# Designing a nanobody against UPF0303 protein EAO77_03395

Target sequence: MSDSTTGPGTTAGPDSTSGAHLSVAEIEDQERRLTLSRFSNGDAWKLGSLLVEMGHLREAPVAIDIRRGPQQLFHCALPGSSADNDAWIDRKRRVVERYGVSSYLVGARHRAKGTTFEESSRLDPDVYAAHGGSFPLAVEGVGVIGSVTVSGLPQAEDHAMVVEALERFAAHQDGGSGVAGPPS

Starting nanobody: QLQLVESGGGLVQAGGSMRLSCAASGTSDIYIMGWHRQAPGKQRELVARILFDLTRYDDSVKGRFTISRDNTKNTVYLQMNSLKVEDTAVYYCAAVDVSGYYGGSPPPTYWGQGTQVTVSS

The site on EAO77_03395 is largely helical, spanning target residues N41 to L57 together with R168 and H172. Numbering runs sequentially along each chain and follows no antibody scheme. All structures and binding changes here are computed predictions, not measurements.

In the starting nanobody's CDR1, D29 forms a salt bridge with target K46, while Y31 lies against target K46 and S49 and hydrogen bonds to both. In CDR2, R49 pairs with target E53 and D53 with target R168. Binder L51, F52, L54 and R56 together cover target L50, E53, M54, L57 and H172.

## Trial 1: F52R

F52R is predicted to bind worse and is dropped. The phenylalanine rests on target L50 and H172, whereas the arginine variant cannot be placed reliably. A positive charge probably suits neither the nonpolar L50 nor nearby target R168.

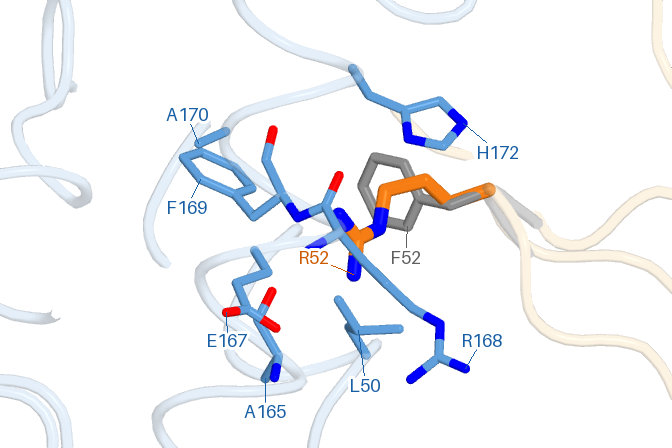
F52R overlaid on the earlier pose near target L50, R168 and H172, with the old side chain gray, the new one orange and target residues blue. Throughout, dashed lines are the polar contacts of just the one model drawn; the text follows the consensus of the predictions, so the two can differ.

## Trial 2: Y31Q/F52S

The calculation disfavors Y31Q/F52S, so the starting design stays. Both rings lay against the target, and without them the binding geometry is uncertain. Lost packing is a plausible cause, though the two effects cannot be separated.

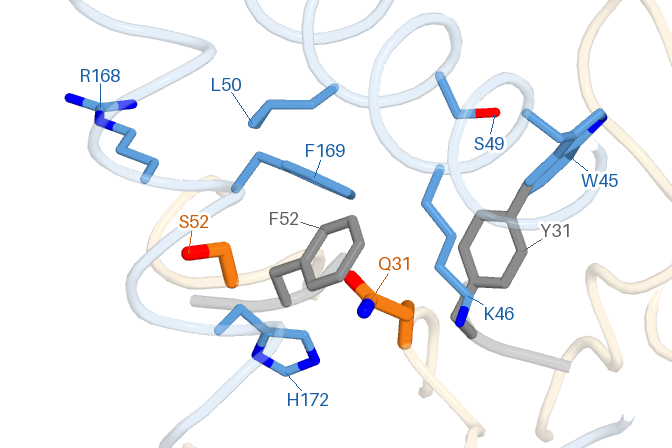
Y31Q/F52S with target K46, S49, L50 and H172.

## Trial 3: Y102F

Y102F is predicted to be neutral and is not kept. Neither ring makes a lasting target contact from this CDR3 position, so the hydroxyl appears to matter little here.

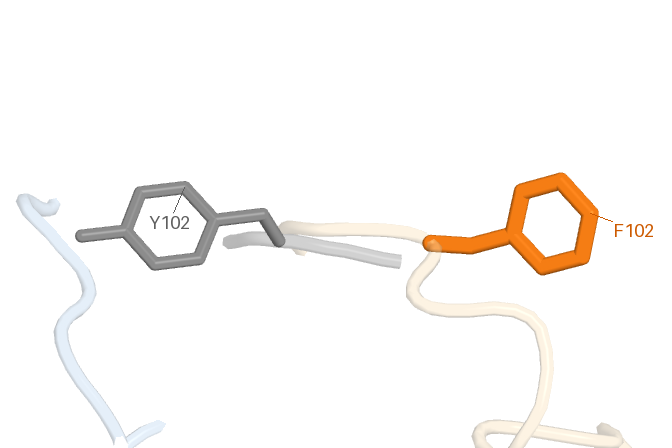
Y102F, with the old binder overlaid on the new pose and no target residue close enough to show.

## Trial 4: D53E/G103L

D53E/G103L is a poorer predicted binder than the start and is discarded. Binder D53 formed a salt bridge with target R168, while G103 had no steady partner. The variant has no dependable pose. The longer acid may fit badly, or leucine may restrict a loop that needs flexibility.

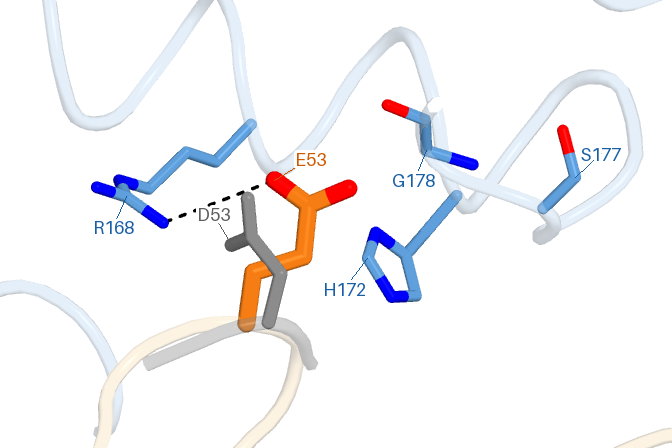
D53E with target R168 and H172.

## Trial 5: L51V

L51V leaves predicted binding about the same, and leucine stays. The nanobody shifts, but valine meets the same target residues, L50 and E53. Either aliphatic side chain seems adequate.

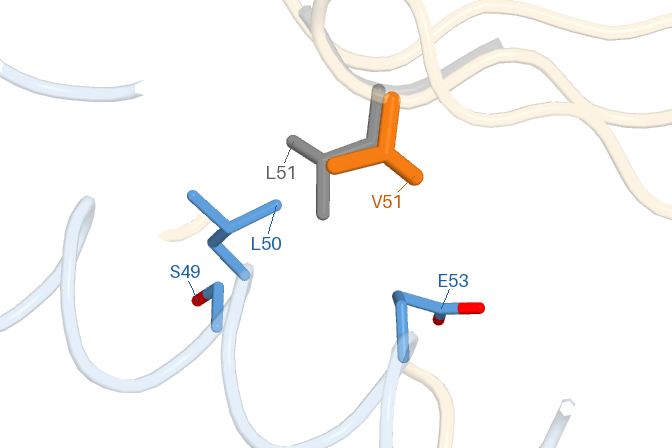
L51V with target S49, L50 and E53.

## Trial 6: L54H

L54H is predicted to destabilize the complex and is rejected. The binder's leucine nestles against target E53, M54 and L57, while the histidine variant finds no convincing placement. A polar ring is probably a poor match for the greasy methionine and leucine.

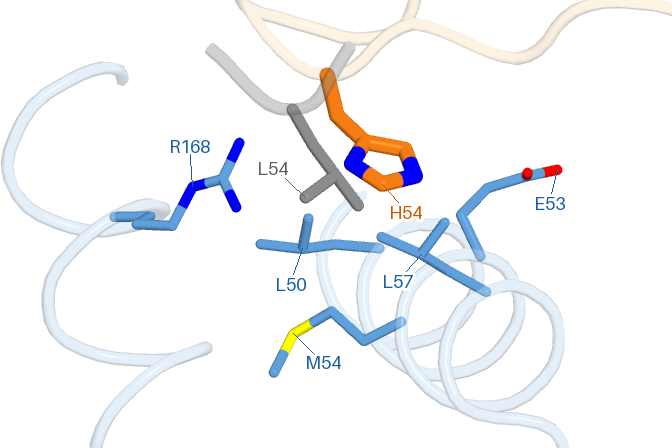
L54H with target E53, M54 and L57.

## Trial 7: G103D

The calculation is indifferent to G103D, so the start remains the best design so far. Where glycine had no steady contact, aspartate grazes target C76, and a shifted pose brings binder Y101 against target H75. These new contacts yield no net predicted gain.

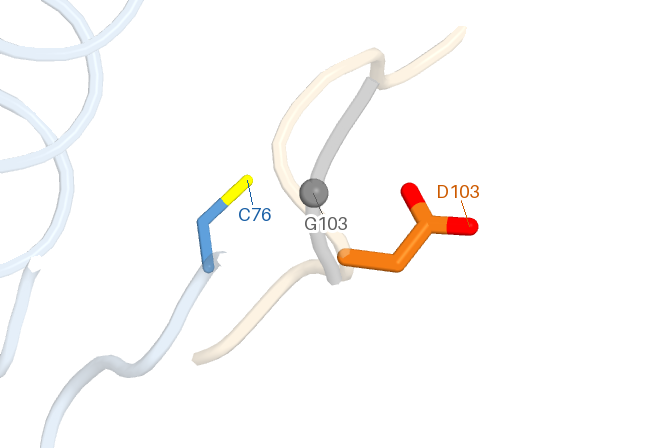
G103D with target C76.

## Trial 8: R49K/P107E

R49K/P107E is predicted to bind better and becomes the best design so far. Lysine keeps the salt bridge that arginine made with target E53, and the pose shifts. Neither proline nor glutamate at binder position 107 contacts the target consistently. The shorter cation might let the nanobody settle more comfortably, but the contacts do not explain the gain or assign it to either mutation.

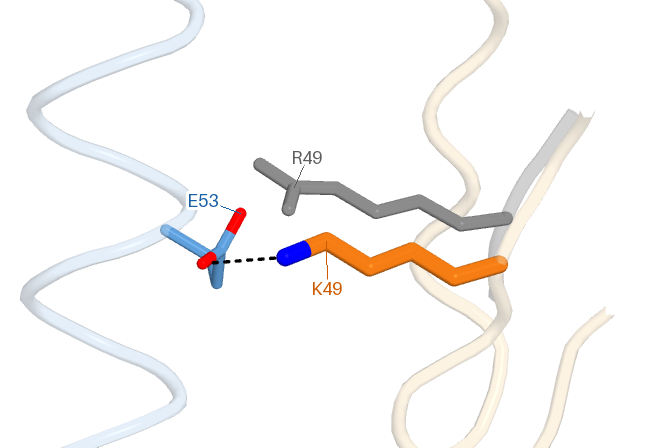
R49K with target E53.

## Trial 9: T55L

Added to R49K/P107E, T55L is predicted to be neutral and is left out. Although the pose moves, leucine only brushes target L57, as threonine did. Extra nonpolar surface apparently offers little at this edge of the interface.

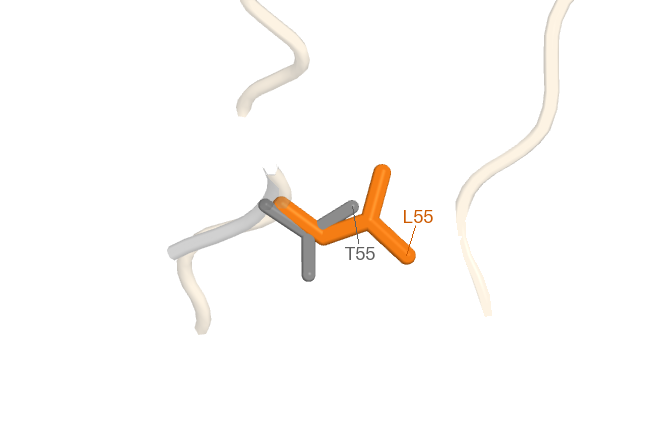
T55L, with no target residue near enough to draw.

## Trial 10: F52L

F52L is predicted to stabilize the complex, making R49K/F52L/P107E the best design so far. Phenylalanine lay against target K46, L50, F169 and H172. Leucine keeps L50 and H172 and trades the others for target R168.

As the nanobody resettles, its Y31 gives up packing against target S49 and regains a hydrogen bond to the backbone of target K46. Binder I32 meets target W45, and binder K49 now lies against target E53. A smaller side chain that stays hydrophobic, unlike the arginine and serine tried earlier, may let its neighbors fit better.

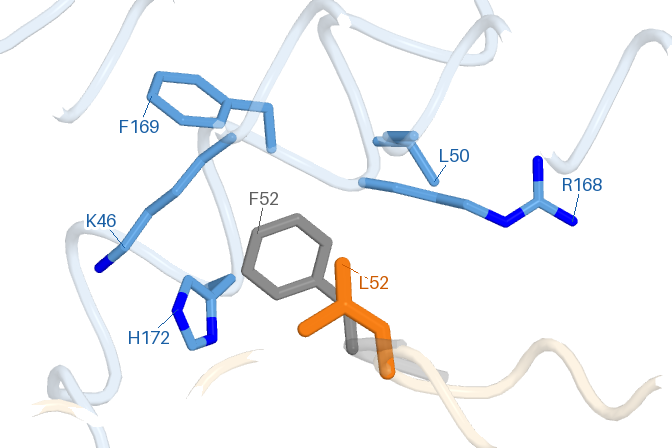
F52L with target K46, L50, R168, F169 and H172.

## Trial 11: R56H

R56H is predicted to be strongly deleterious and is dropped. By now binder R56 forms a salt bridge with target E53 and lies along target H56 and L57. Histidine retains only the L57 contact, probably because it is too short and too weakly charged to replace arginine.

The pose also changes. Binder Y31 regains target S49, but binder I32, K49 and L51 lose their packing against target W45, E53 and S49, respectively.

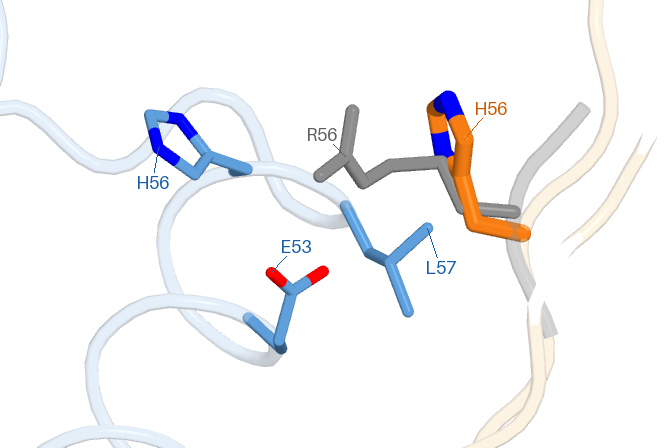
Binder mutation R56H with target E53, H56 and L57.

## Trial 12: E107P

The calculation favors E107P, which restores the original proline and leaves R49K/F52L as the best design so far. Glutamate had no stable partner, whereas proline, in an adjusted pose, rests on target W45. Proline rings often sit well against aromatic faces, which may explain the gain. The result hints that R49K drove the improvement in trial 8, although that mutation was not tested alone.

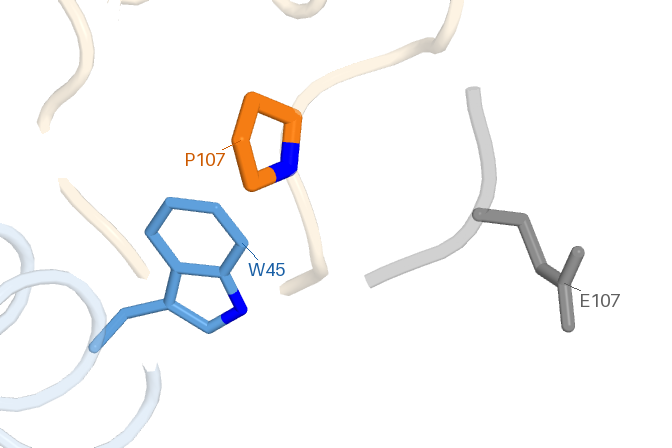
E107P with target W45, the old binder overlaid on the new pose.

## Trial 13: D29Y

D29Y is predicted to bind far worse and is not kept. At this stage the aspartate only skims target K46 and H172, yet the tyrosine variant cannot be positioned with confidence. Such light contacts do not explain so large a loss. A negative charge near target K46 may help, or the ring may lack room.

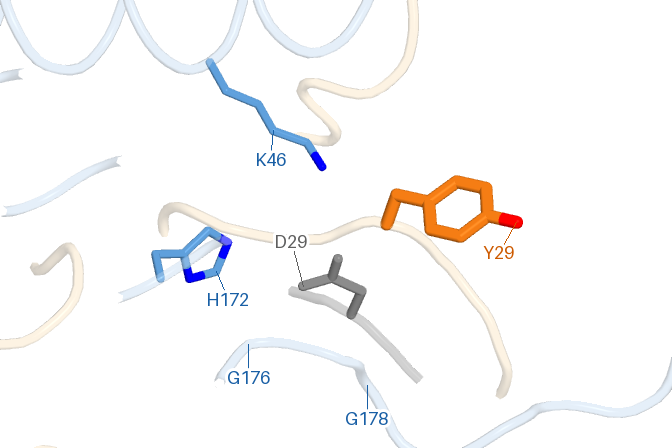
D29Y overlaid on the earlier pose, with target K46 and H172.

## Trial 14: S28F

S28F gives a much poorer predicted binder and is set aside. Serine makes only glancing contact with target S177, in a loop, and no reliable pose emerges with phenylalanine. The bulky ring may crowd that loop or distort CDR1.

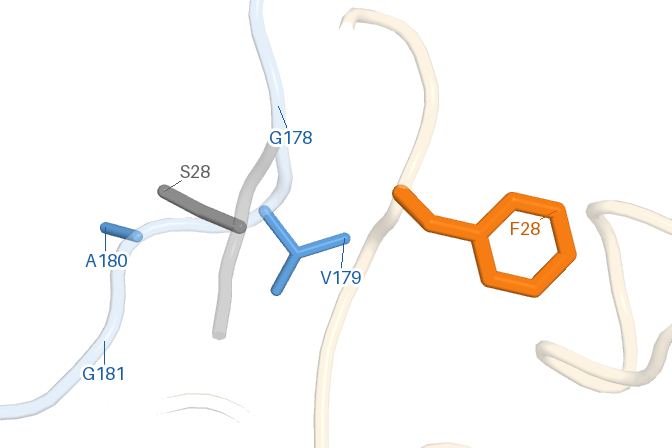
S28F overlaid on the earlier pose, with target G178, V179, A180 and G181.

## Trial 15: K49Y

K49Y is strongly disfavored by the calculation, so lysine stays. Tyrosine still lies against target E53 and hydrogen bonds to it, but the salt bridge is gone.

In the shifted pose, binder Y31, V98 and Y101 gain contacts with target S49, G42 and N41, respectively. However, Y31 loses target H172 and its hydrogen bond to the target K46 backbone, and binder D53 no longer packs against target R168. Since arginine and lysine both pair with target E53, positive charge is probably what tyrosine lacks, though its bulk may also contribute.

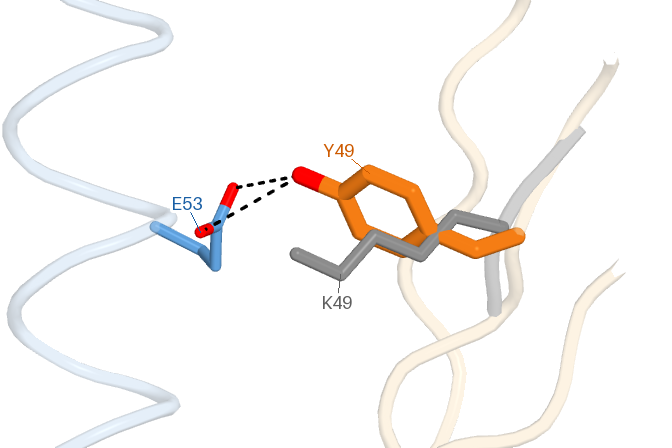
K49Y with target E53, the old binder overlaid on the new pose.

## The final design and what the target wants

The best design overall is R49K/F52L, predicted to bind far better than the start, with a confidently modelled interface.

Final sequence: QLQLVESGGGLVQAGGSMRLSCAASGTSDIYIMGWHRQAPGKQRELVAKILLDLTRYDDSVKGRFTISRDNTKNTVYLQMNSLKVEDTAVYYCAAVDVSGYYGGSPPPTYWGQGTQVTVSS

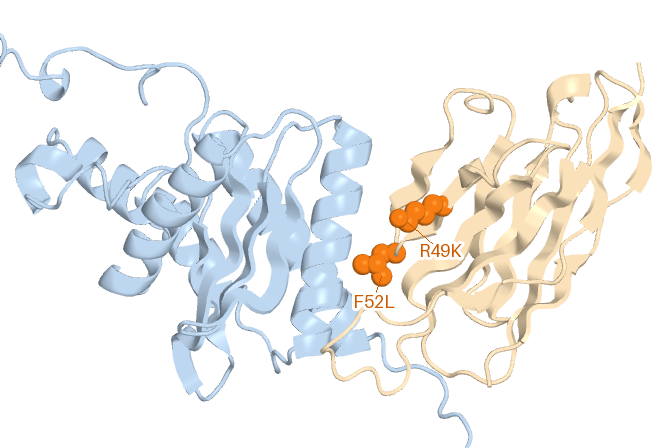
The final complex, with the target pale blue, the binder pale orange and the side chains changed by R49K/F52L as orange spheres.

The predictions favor a hydrophobic CDR2 center flanked by complementary charges. Binder L51, L52 and L54 cover the patch around target L50, M54 and L57. Position 52 does better with leucine than with phenylalanine, and position 51 also tolerates valine. Binder K49 and R56 supply positive charges for target E53, while binder D53 supplies a negative one for target R168.

Rings are favored around target W45, where binder Y31, Y101 and P107 gather. Nearby, binder V98 rests on target K46, and the backbone of binder Y102 hydrogen bonds to that of target G42.

The predictions argue against arginine at binder position 52, histidine at 54, losing either cation at 49 or 56, and large aromatics in place of the small, polar S28 and D29. They show no benefit from the changes tried at positions 55, 102 and 103.